Nanobody variants against small ubiquitin-related modifier

The target is small ubiquitin-related modifier (SUMO): MSDTETKPSSQDGGDKKDGEYIKLKVIGQDSSEIHFKVKMTTHLKKLKESYSQRQGVPASTLRFLFEGQRIADNQTPKELGMEDEDVIEVYQEQTGGFWNH

The starting binder is a nanobody, numbered sequentially along its chain: EVQLVESGGGLVQPGGSLRLSCAASGFTFSKYAFSWVRQAPGKGLEWIGRIYRLGVTVYNPSLKSLVTISRDNSKNTLYLQMNSLRAEDTATYYCAKEKKGAIVWWGPLHGLDYWGQGTTVTVSS

Predicted complex (target, then binder):
């Protein structure tokens, strides 16, 4: 199930550059893991919406965290210092988070 | 190769403060998150908190008022500041390196791949 991939197919060799795609692992509290390929310069709103749609809930009910910080819709992987294979943790908005996160 | 060495433990009076250090070597310190974990005599491991690569901290809620975790990437050193110590804070304190991408809420201990030997803190009159 990789229908969330947005990049055209064959031009990416292997090395990462600005404007290239990285893989982000989005992991929910139910241990579900969905991988997204996103450009370093793309706003993460689309990733948040795609994940929420697959989970069957409104995006507004979820918090998306990278390295302990909430991801805003208009932030990009480049701005957040994300690298290939980095993890986004997903919580319910009313979950405290400090317990186990 | 990968090495973590805690220091700064000792005897402290109730109400006192103590700062522990964890010196790291054998890997690129700035690329990893770290946790502090403690074990009181006869008890299991208790996770204290985590500090991410960029300095954000998350704490065990039951310990949050007692502790502050910090890091100095230029010295490859992790710190644990403890205040208002009580006898129940007597324990061996460990620092531990987290694997890249570790998921804290699966059990914050599951992502810890290298541990120090620990430093002992005794809180007693």

Every structure and every effect on binding described here is a computed prediction rather than a measurement.

The binder is first changed by W to R at position 105, in CDR3, with no net effect on predicted binding. The tryptophan lies against target I27, G28, Q29, E89 and Y91, mostly on strands. The arginine variant cannot be placed reliably, so whether its long side chain covers the same patch remains open. The starting sequence stays as the working design.

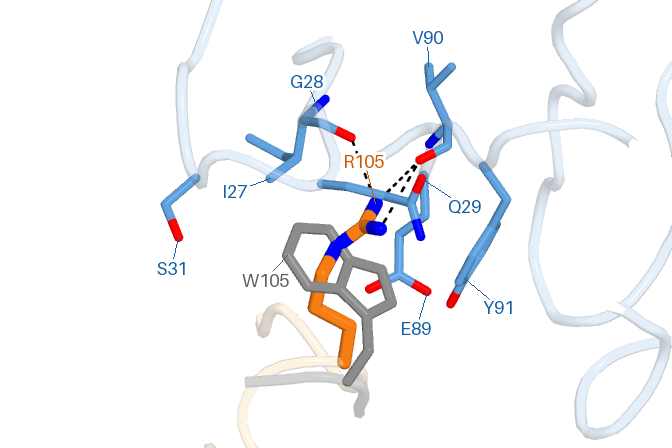
W to R at position 105 beside target I27, G28, Q29, E89 and Y91, with the old side chain gray, the new one orange and target residues blue. Each close-up shows one of several predicted models, with close polar atoms joined by dashes; the discussion ignores those that don't recur across predictions.

Introduced into CDR2, Y to N at position 59 is a neutral change for modelled binding. The tyrosine only grazes target F98, so there is probably little to lose by removing its ring, although the variant's position on the target is uncertain. The mutation is not kept.

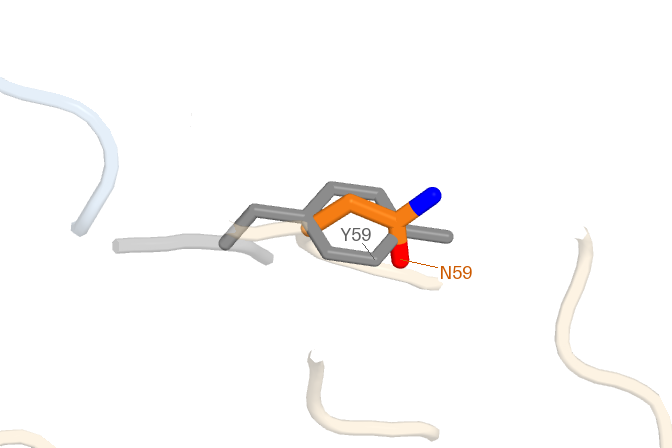
Y to N at position 59, with no target residue near enough to be drawn.

With G to D at position 101, in CDR3, the binder is expected to hold the target more loosely. The glycine just brushes target V87, and the variant has no dependable binding mode. Perhaps a side chain crowds this spot, or the loop needs the backbone freedom of glycine, which stays.

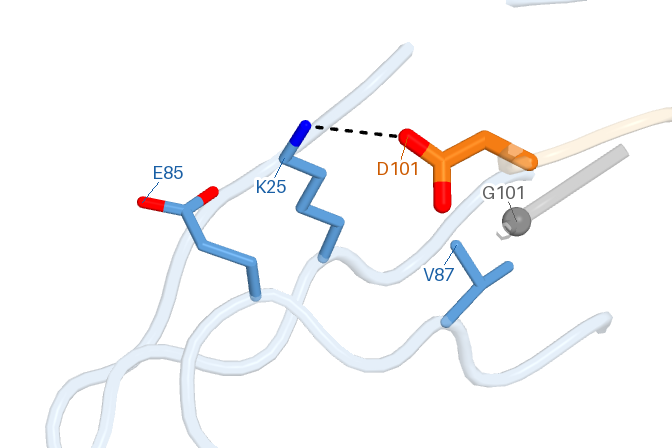
G to D at position 101, near target K25, E85 and V87.

Predicted binding strength for K to Y at position 100 seems lower than for the working design. This CDR3 lysine forms a salt bridge with target E83, which an uncharged tyrosine cannot do. Losing that pairing is the likely cost, though the new geometry is unresolved, and the lysine is retained.

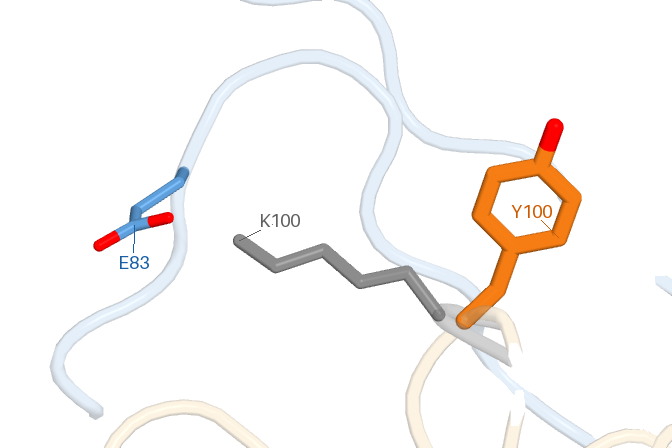
K to Y at position 100 beside target E83, with the variant laid onto the earlier design's pose.

Changing P to V at position 108, also in CDR3, leaves computed binding about where it was. Neither residue keeps a lasting contact with the target, yet the binder shifts. Its R50 gains a salt bridge and its Y52 a hydrogen bond to target E89, while its V58 leaves target H101 and its P61 leaves target F98. These gains and losses may cancel, and the proline stays.

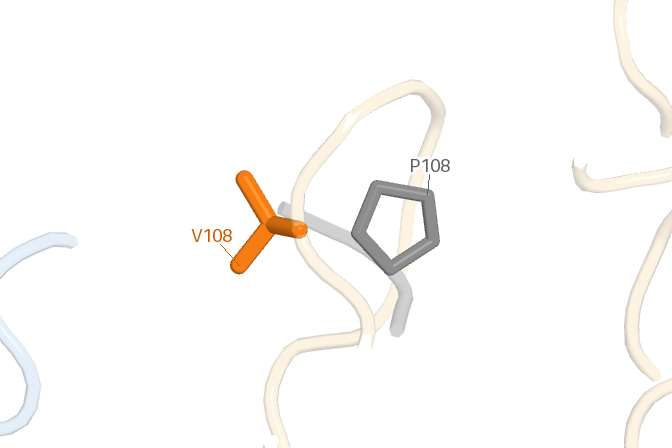
P to V at position 108, with the old binder laid onto the new pose and no target residue close enough to draw.

In CDR2, V to E at position 58 is a predicted setback for binding. The valine rests against F98 and H101 in the target's C-terminal tail. No clear placement emerges for the variant, but a carboxylate is plausibly unwelcome beside a phenyl ring and a generally acidic target surface. The mutation is dropped.

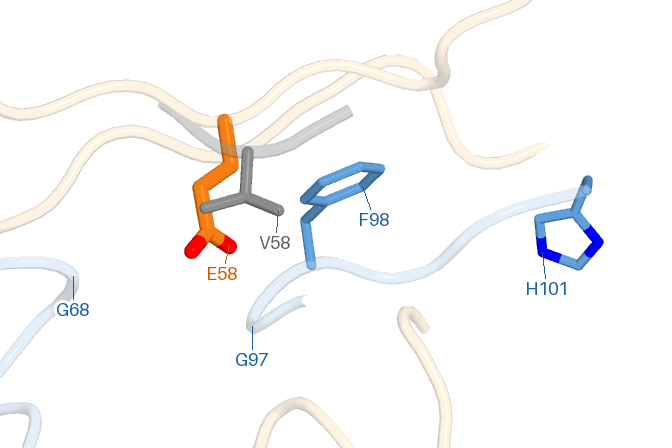
V to E at position 58, with target G68, G97, F98 and H101.

Once Y to E at position 52 is made, the binder is modelled as binding more loosely. This CDR2 tyrosine sits against E67 and G68 in a target loop. Glutamate removes the ring and could be repelled by target E67, though the variant's structure is too uncertain to confirm that. The working design keeps its tyrosine.

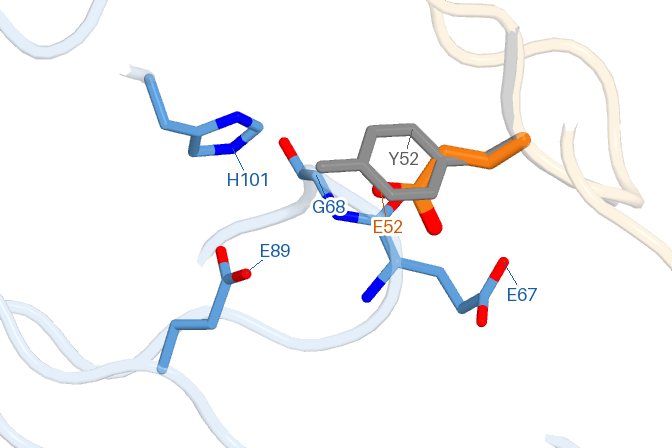
Y to E at position 52, laid onto the earlier design's pose, with target E67, G68, E89 and H101.

Computed binding for V to G at position 58 seems level with the working design. The valine's contacts with target F98 and H101 disappear, as does that of binder P61 with target F98, while binder K31 gains a salt bridge to target E83. Packing against the tail thus looks dispensable or easily offset, suggesting that glutamate suffered for what it added here. The glycine is not carried forward.

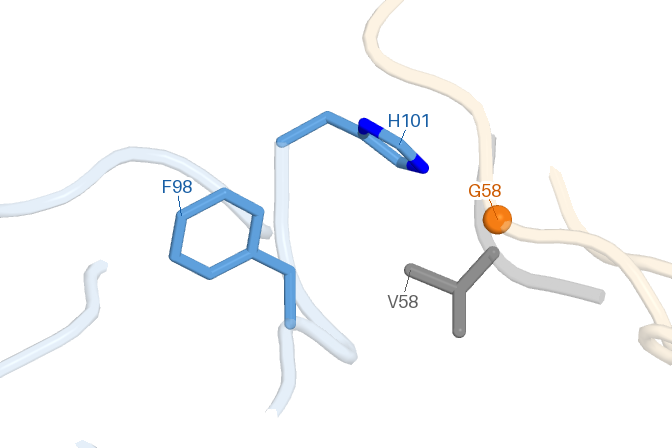
V to G at position 58, beside target F98 and H101.

The next design carries Y to P at position 52, and predicted binding is impaired. Proline cannot offer the tyrosine's broad face to target E67 and G68, and it also constrains the CDR2 backbone. Without a trustworthy model of the complex, either could be responsible. The design is set aside.

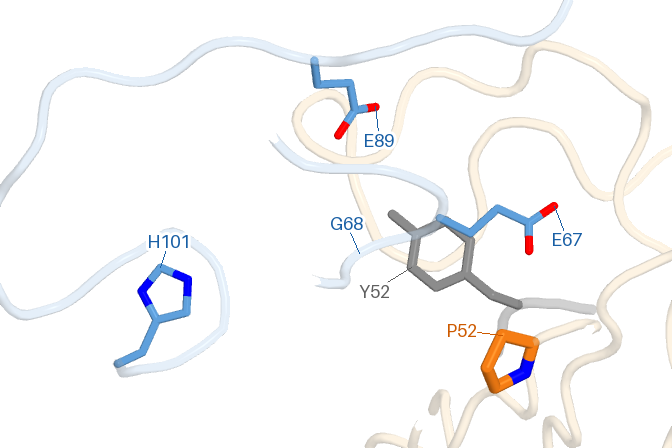
Y to P at position 52, with target E67, G68, E89 and H101.

Introduced into CDR2, R to N at position 53 is a setback for modelled binding. The arginine lies against target E67, hydrogen bonds to it through the backbone, and forms salt bridges with target E67, E83 and D86. The variant's placement is doubtful, but a short, neutral asparagine presumably cannot serve this acidic cluster as well. Arginine is retained.

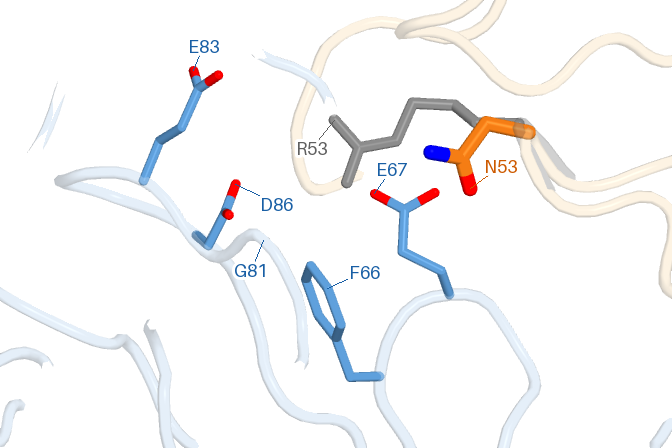
R to N at position 53, among target F66, E67, G81, E83 and D86.

With W to S at position 106, in CDR3, the binder is expected to bind much as before. The tryptophan only skims target S31, and serine makes no persistent contact. Elsewhere, binder K31 and K100 gain salt bridges to target E83 and D86 respectively, and binder P61 loses target F98. The indole appears to contribute little in this design, but removing it brings no advantage, so it stays.

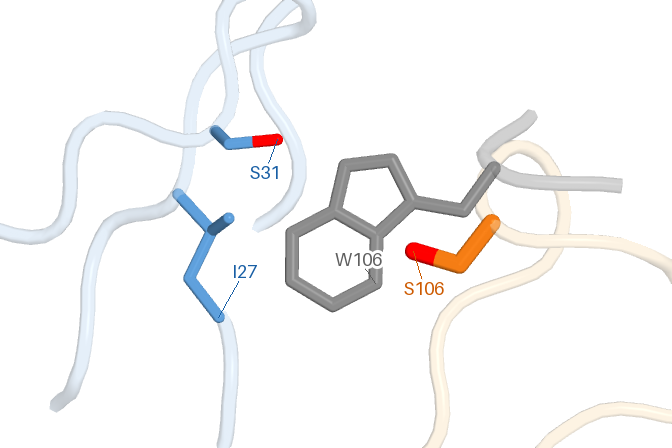
W to S at position 106, near target I27 and S31.

Predicted affinity for Y to V at position 52 seems lower than for the working design, which is unchanged. The variant settles into no convincing arrangement. Valine is hydrophobic but short and branched, so the tyrosine's fit against target E67 and G68 probably depends on reach or shape more than on hydrophobicity alone.

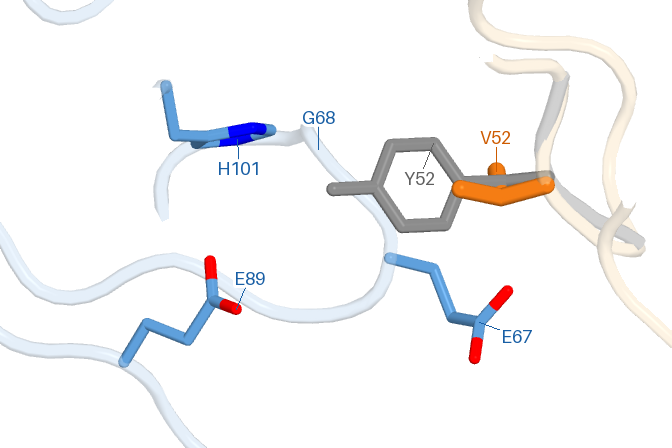
Y to V at position 52, laid onto the earlier design's pose, with target E67, G68, E89 and H101.

The binder is next changed by I to N at position 103, in CDR3, and predicted binding is enhanced. Isoleucine contacts target I27, V87 and E89, whereas asparagine keeps I27 and turns to target E33, touching it and forming a hydrogen bond. The binder shifts, its Y52 gains a hydrogen bond to target E89, and the backbones of its G101 and W105 bond to target K25 and S31 respectively. Binder P61 gives up target F98. An amide seems to suit this partly polar strand surface, though the benefit may come from the whole rearrangement. This becomes the working design.

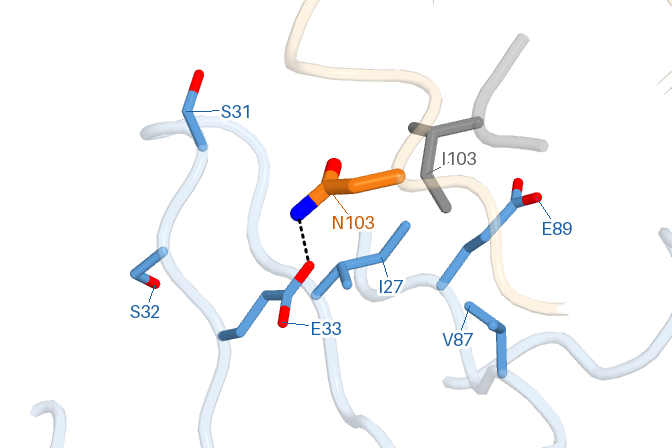
I to N at position 103, with target I27, S31, E33, V87 and E89.

In this new background, W to A at position 105 is a setback for computed binding. The tryptophan covers target I27, G28, Q29, S31 and Y91, with hydrogen bonds to the G28 backbone and, through its own backbone, to S31. Alanine holds none of these. The binder moves, losing the salt bridge from its R53 to target E67, the bond from its G101 to target K25, and the packing of its N103 against target E33. A large side chain here appears to help seat the loop, which could also explain why arginine was tolerated earlier. Alanine is not kept.

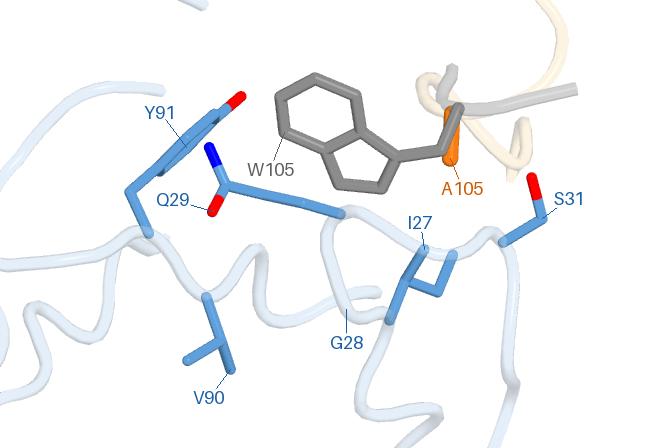
W to A at position 105, with target I27, G28, Q29, S31 and Y91.

Once V to H at position 56 is made, in CDR2, the binder is predicted to bind more tightly. Valine touches only target G68 in the working design, while histidine lies against target E67 and Q69 and hydrogen bonds to E67. Binder R53 trades its packing and salt bridge at target E67 for the same at E83, and adds a hydrogen bond to the target G81 backbone. Binder Y52 loses target G68. Histidine may satisfy E67 and so free the arginine for the neighbouring acidic loop. The mutation joins N103 in the working design.

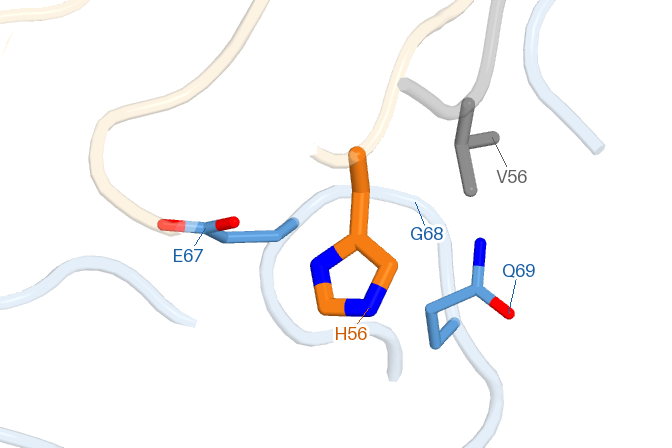
V to H at position 56, beside target E67, G68 and Q69.

Modelled binding strength for W to F at position 105 seems higher than for the working design. Phenylalanine keeps the contacts with target I27, G28, Q29 and Y91 and exchanges S31 for E89. It gives up the tryptophan's hydrogen bonds to the target backbone at I27 and G28, so these are apparently not essential. The smaller ring may fit the patch more comfortably while still supplying the bulk that alanine lacks. It is carried forward with H56 and N103.

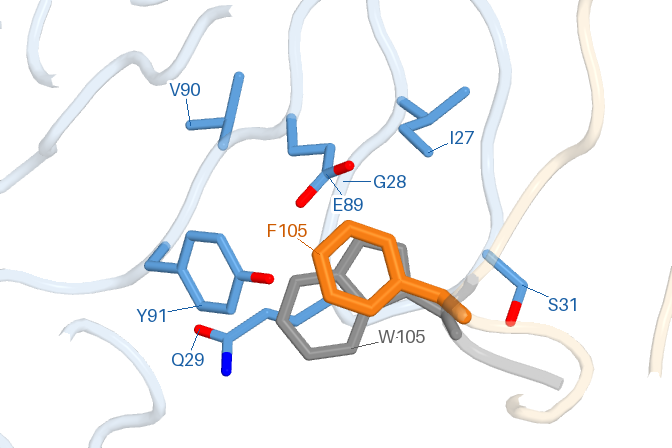
W to F at position 105, with target I27, G28, Q29, S31, E89 and Y91.

Changing G to Y at position 101 impairs predicted binding. The glycine backbone hydrogen bonds to target K25, and tyrosine replaces that bond with packing against target K25 and E85. The binder shifts, its N103 loses a hydrogen bond to the target S31 backbone, and its W106 no longer rests on S31. Taken with the aspartate result, this suggests the loop sits best with no side chain here, and glycine stays.

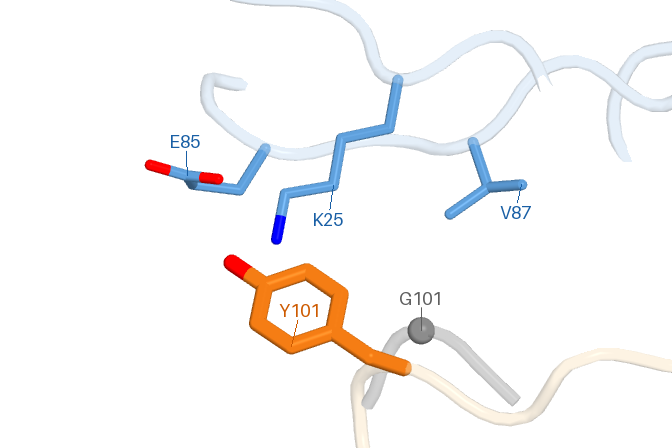
G to Y at position 101, with the old binder laid onto the new pose, near target K25, E85 and V87.

Introduced into the working design, Y to R at position 52 is a large setback for computed binding. The tyrosine now leans on target E67 and hydrogen bonds to target E89. Arginine might seem a natural partner for these glutamates, but the variant cannot be positioned with confidence, so contacts do not explain the size of the drop. Opposite charge is apparently no substitute for the tyrosine, which is retained.

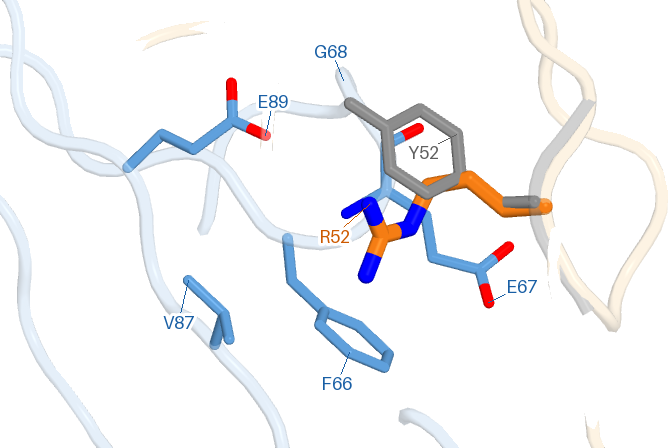
Y to R at position 52, laid onto the earlier design's pose, with target F66, E67, G68, V87 and E89.

With Y to N at position 52, the binder is expected to hold the target more loosely. Asparagine still touches target E67 and hydrogen bonds to its backbone, but the bond to target E89 is gone. Binder R53 swings back to target E67, leaving E83 and the G81 backbone, and binder L54 picks up target Q69. As with the other replacements here, the likely shortfall is the loss of a rigid ring that can rest on the loop while reaching across to the strand. The mutation is not kept.

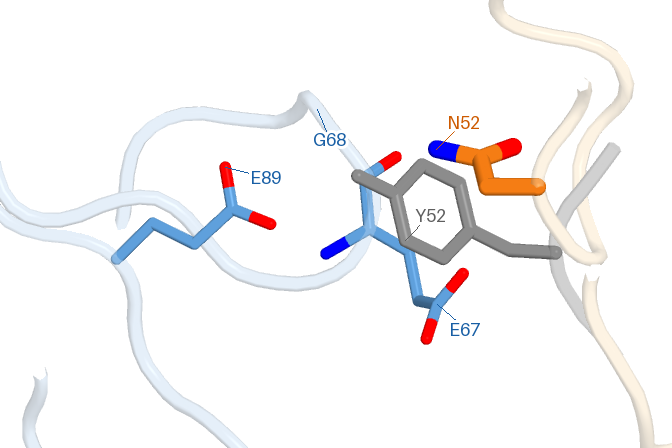
Y to N at position 52, beside target E67, G68 and E89.

The best design overall combines V to H at position 56, I to N at position 103 and W to F at position 105. Its predicted binding is far better than that of the starting design, and its interface is modelled with confidence.

Its sequence is: EVQLVESGGGLVQPGGSLRLSCAASGFTFSKYAFSWVRQAPGKGLEWIGRIYRLGHTVYNPSLKSLVTISRDNSKNTLYLQMNSLRAEDTATYYCAKEKKGANVFWGPLHGLDYWGQGTTVTVSS

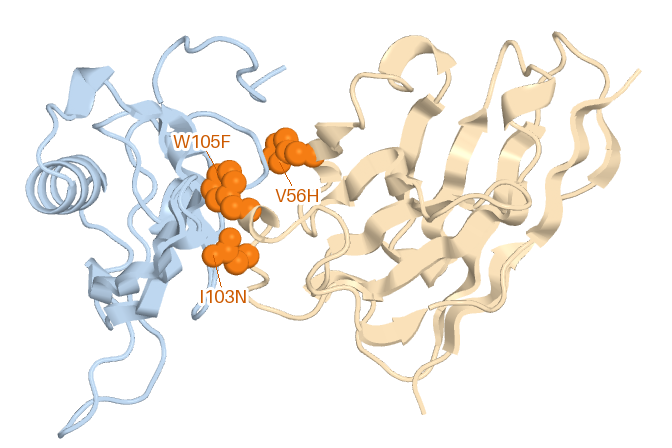
The whole final complex, with the target pale blue, the binder pale orange and the side chains that differ from the start (H56, N103 and F105) as orange spheres.

The predictions favor a binder that engages the target's acidic loops with CDR2 and the adjacent strands with CDR3. In CDR2, they favor tyrosine at 52 to span target E67 and E89, arginine at 53 to pair with target E83 and D86, and a hydrogen-bonding histidine at 56 beside target E67 and Q69. Binder L54 adds packing against target F66, E67 and G81, and K31 in CDR1 pairs with target E83, though neither position was varied.

In CDR3, the preference is for glycine at 101, whose backbone meets target K25, a small polar amide at 103 to bond with target S31 and E33, and a bulky side chain at 105 over target I27 and Y91, with phenylalanine the best of those tried. Binder positions 59, 106 and 108 each tolerate a substitution in the starting design, as does 58 when it becomes glycine.

The predictions argue against replacing binder Y52, even with a positive residue, and against giving up the basic side chains at 53 or 100. They also disfavor acidic residues at 52, 58 or 101, a bulky one at 101, and trimming 105 down to alanine.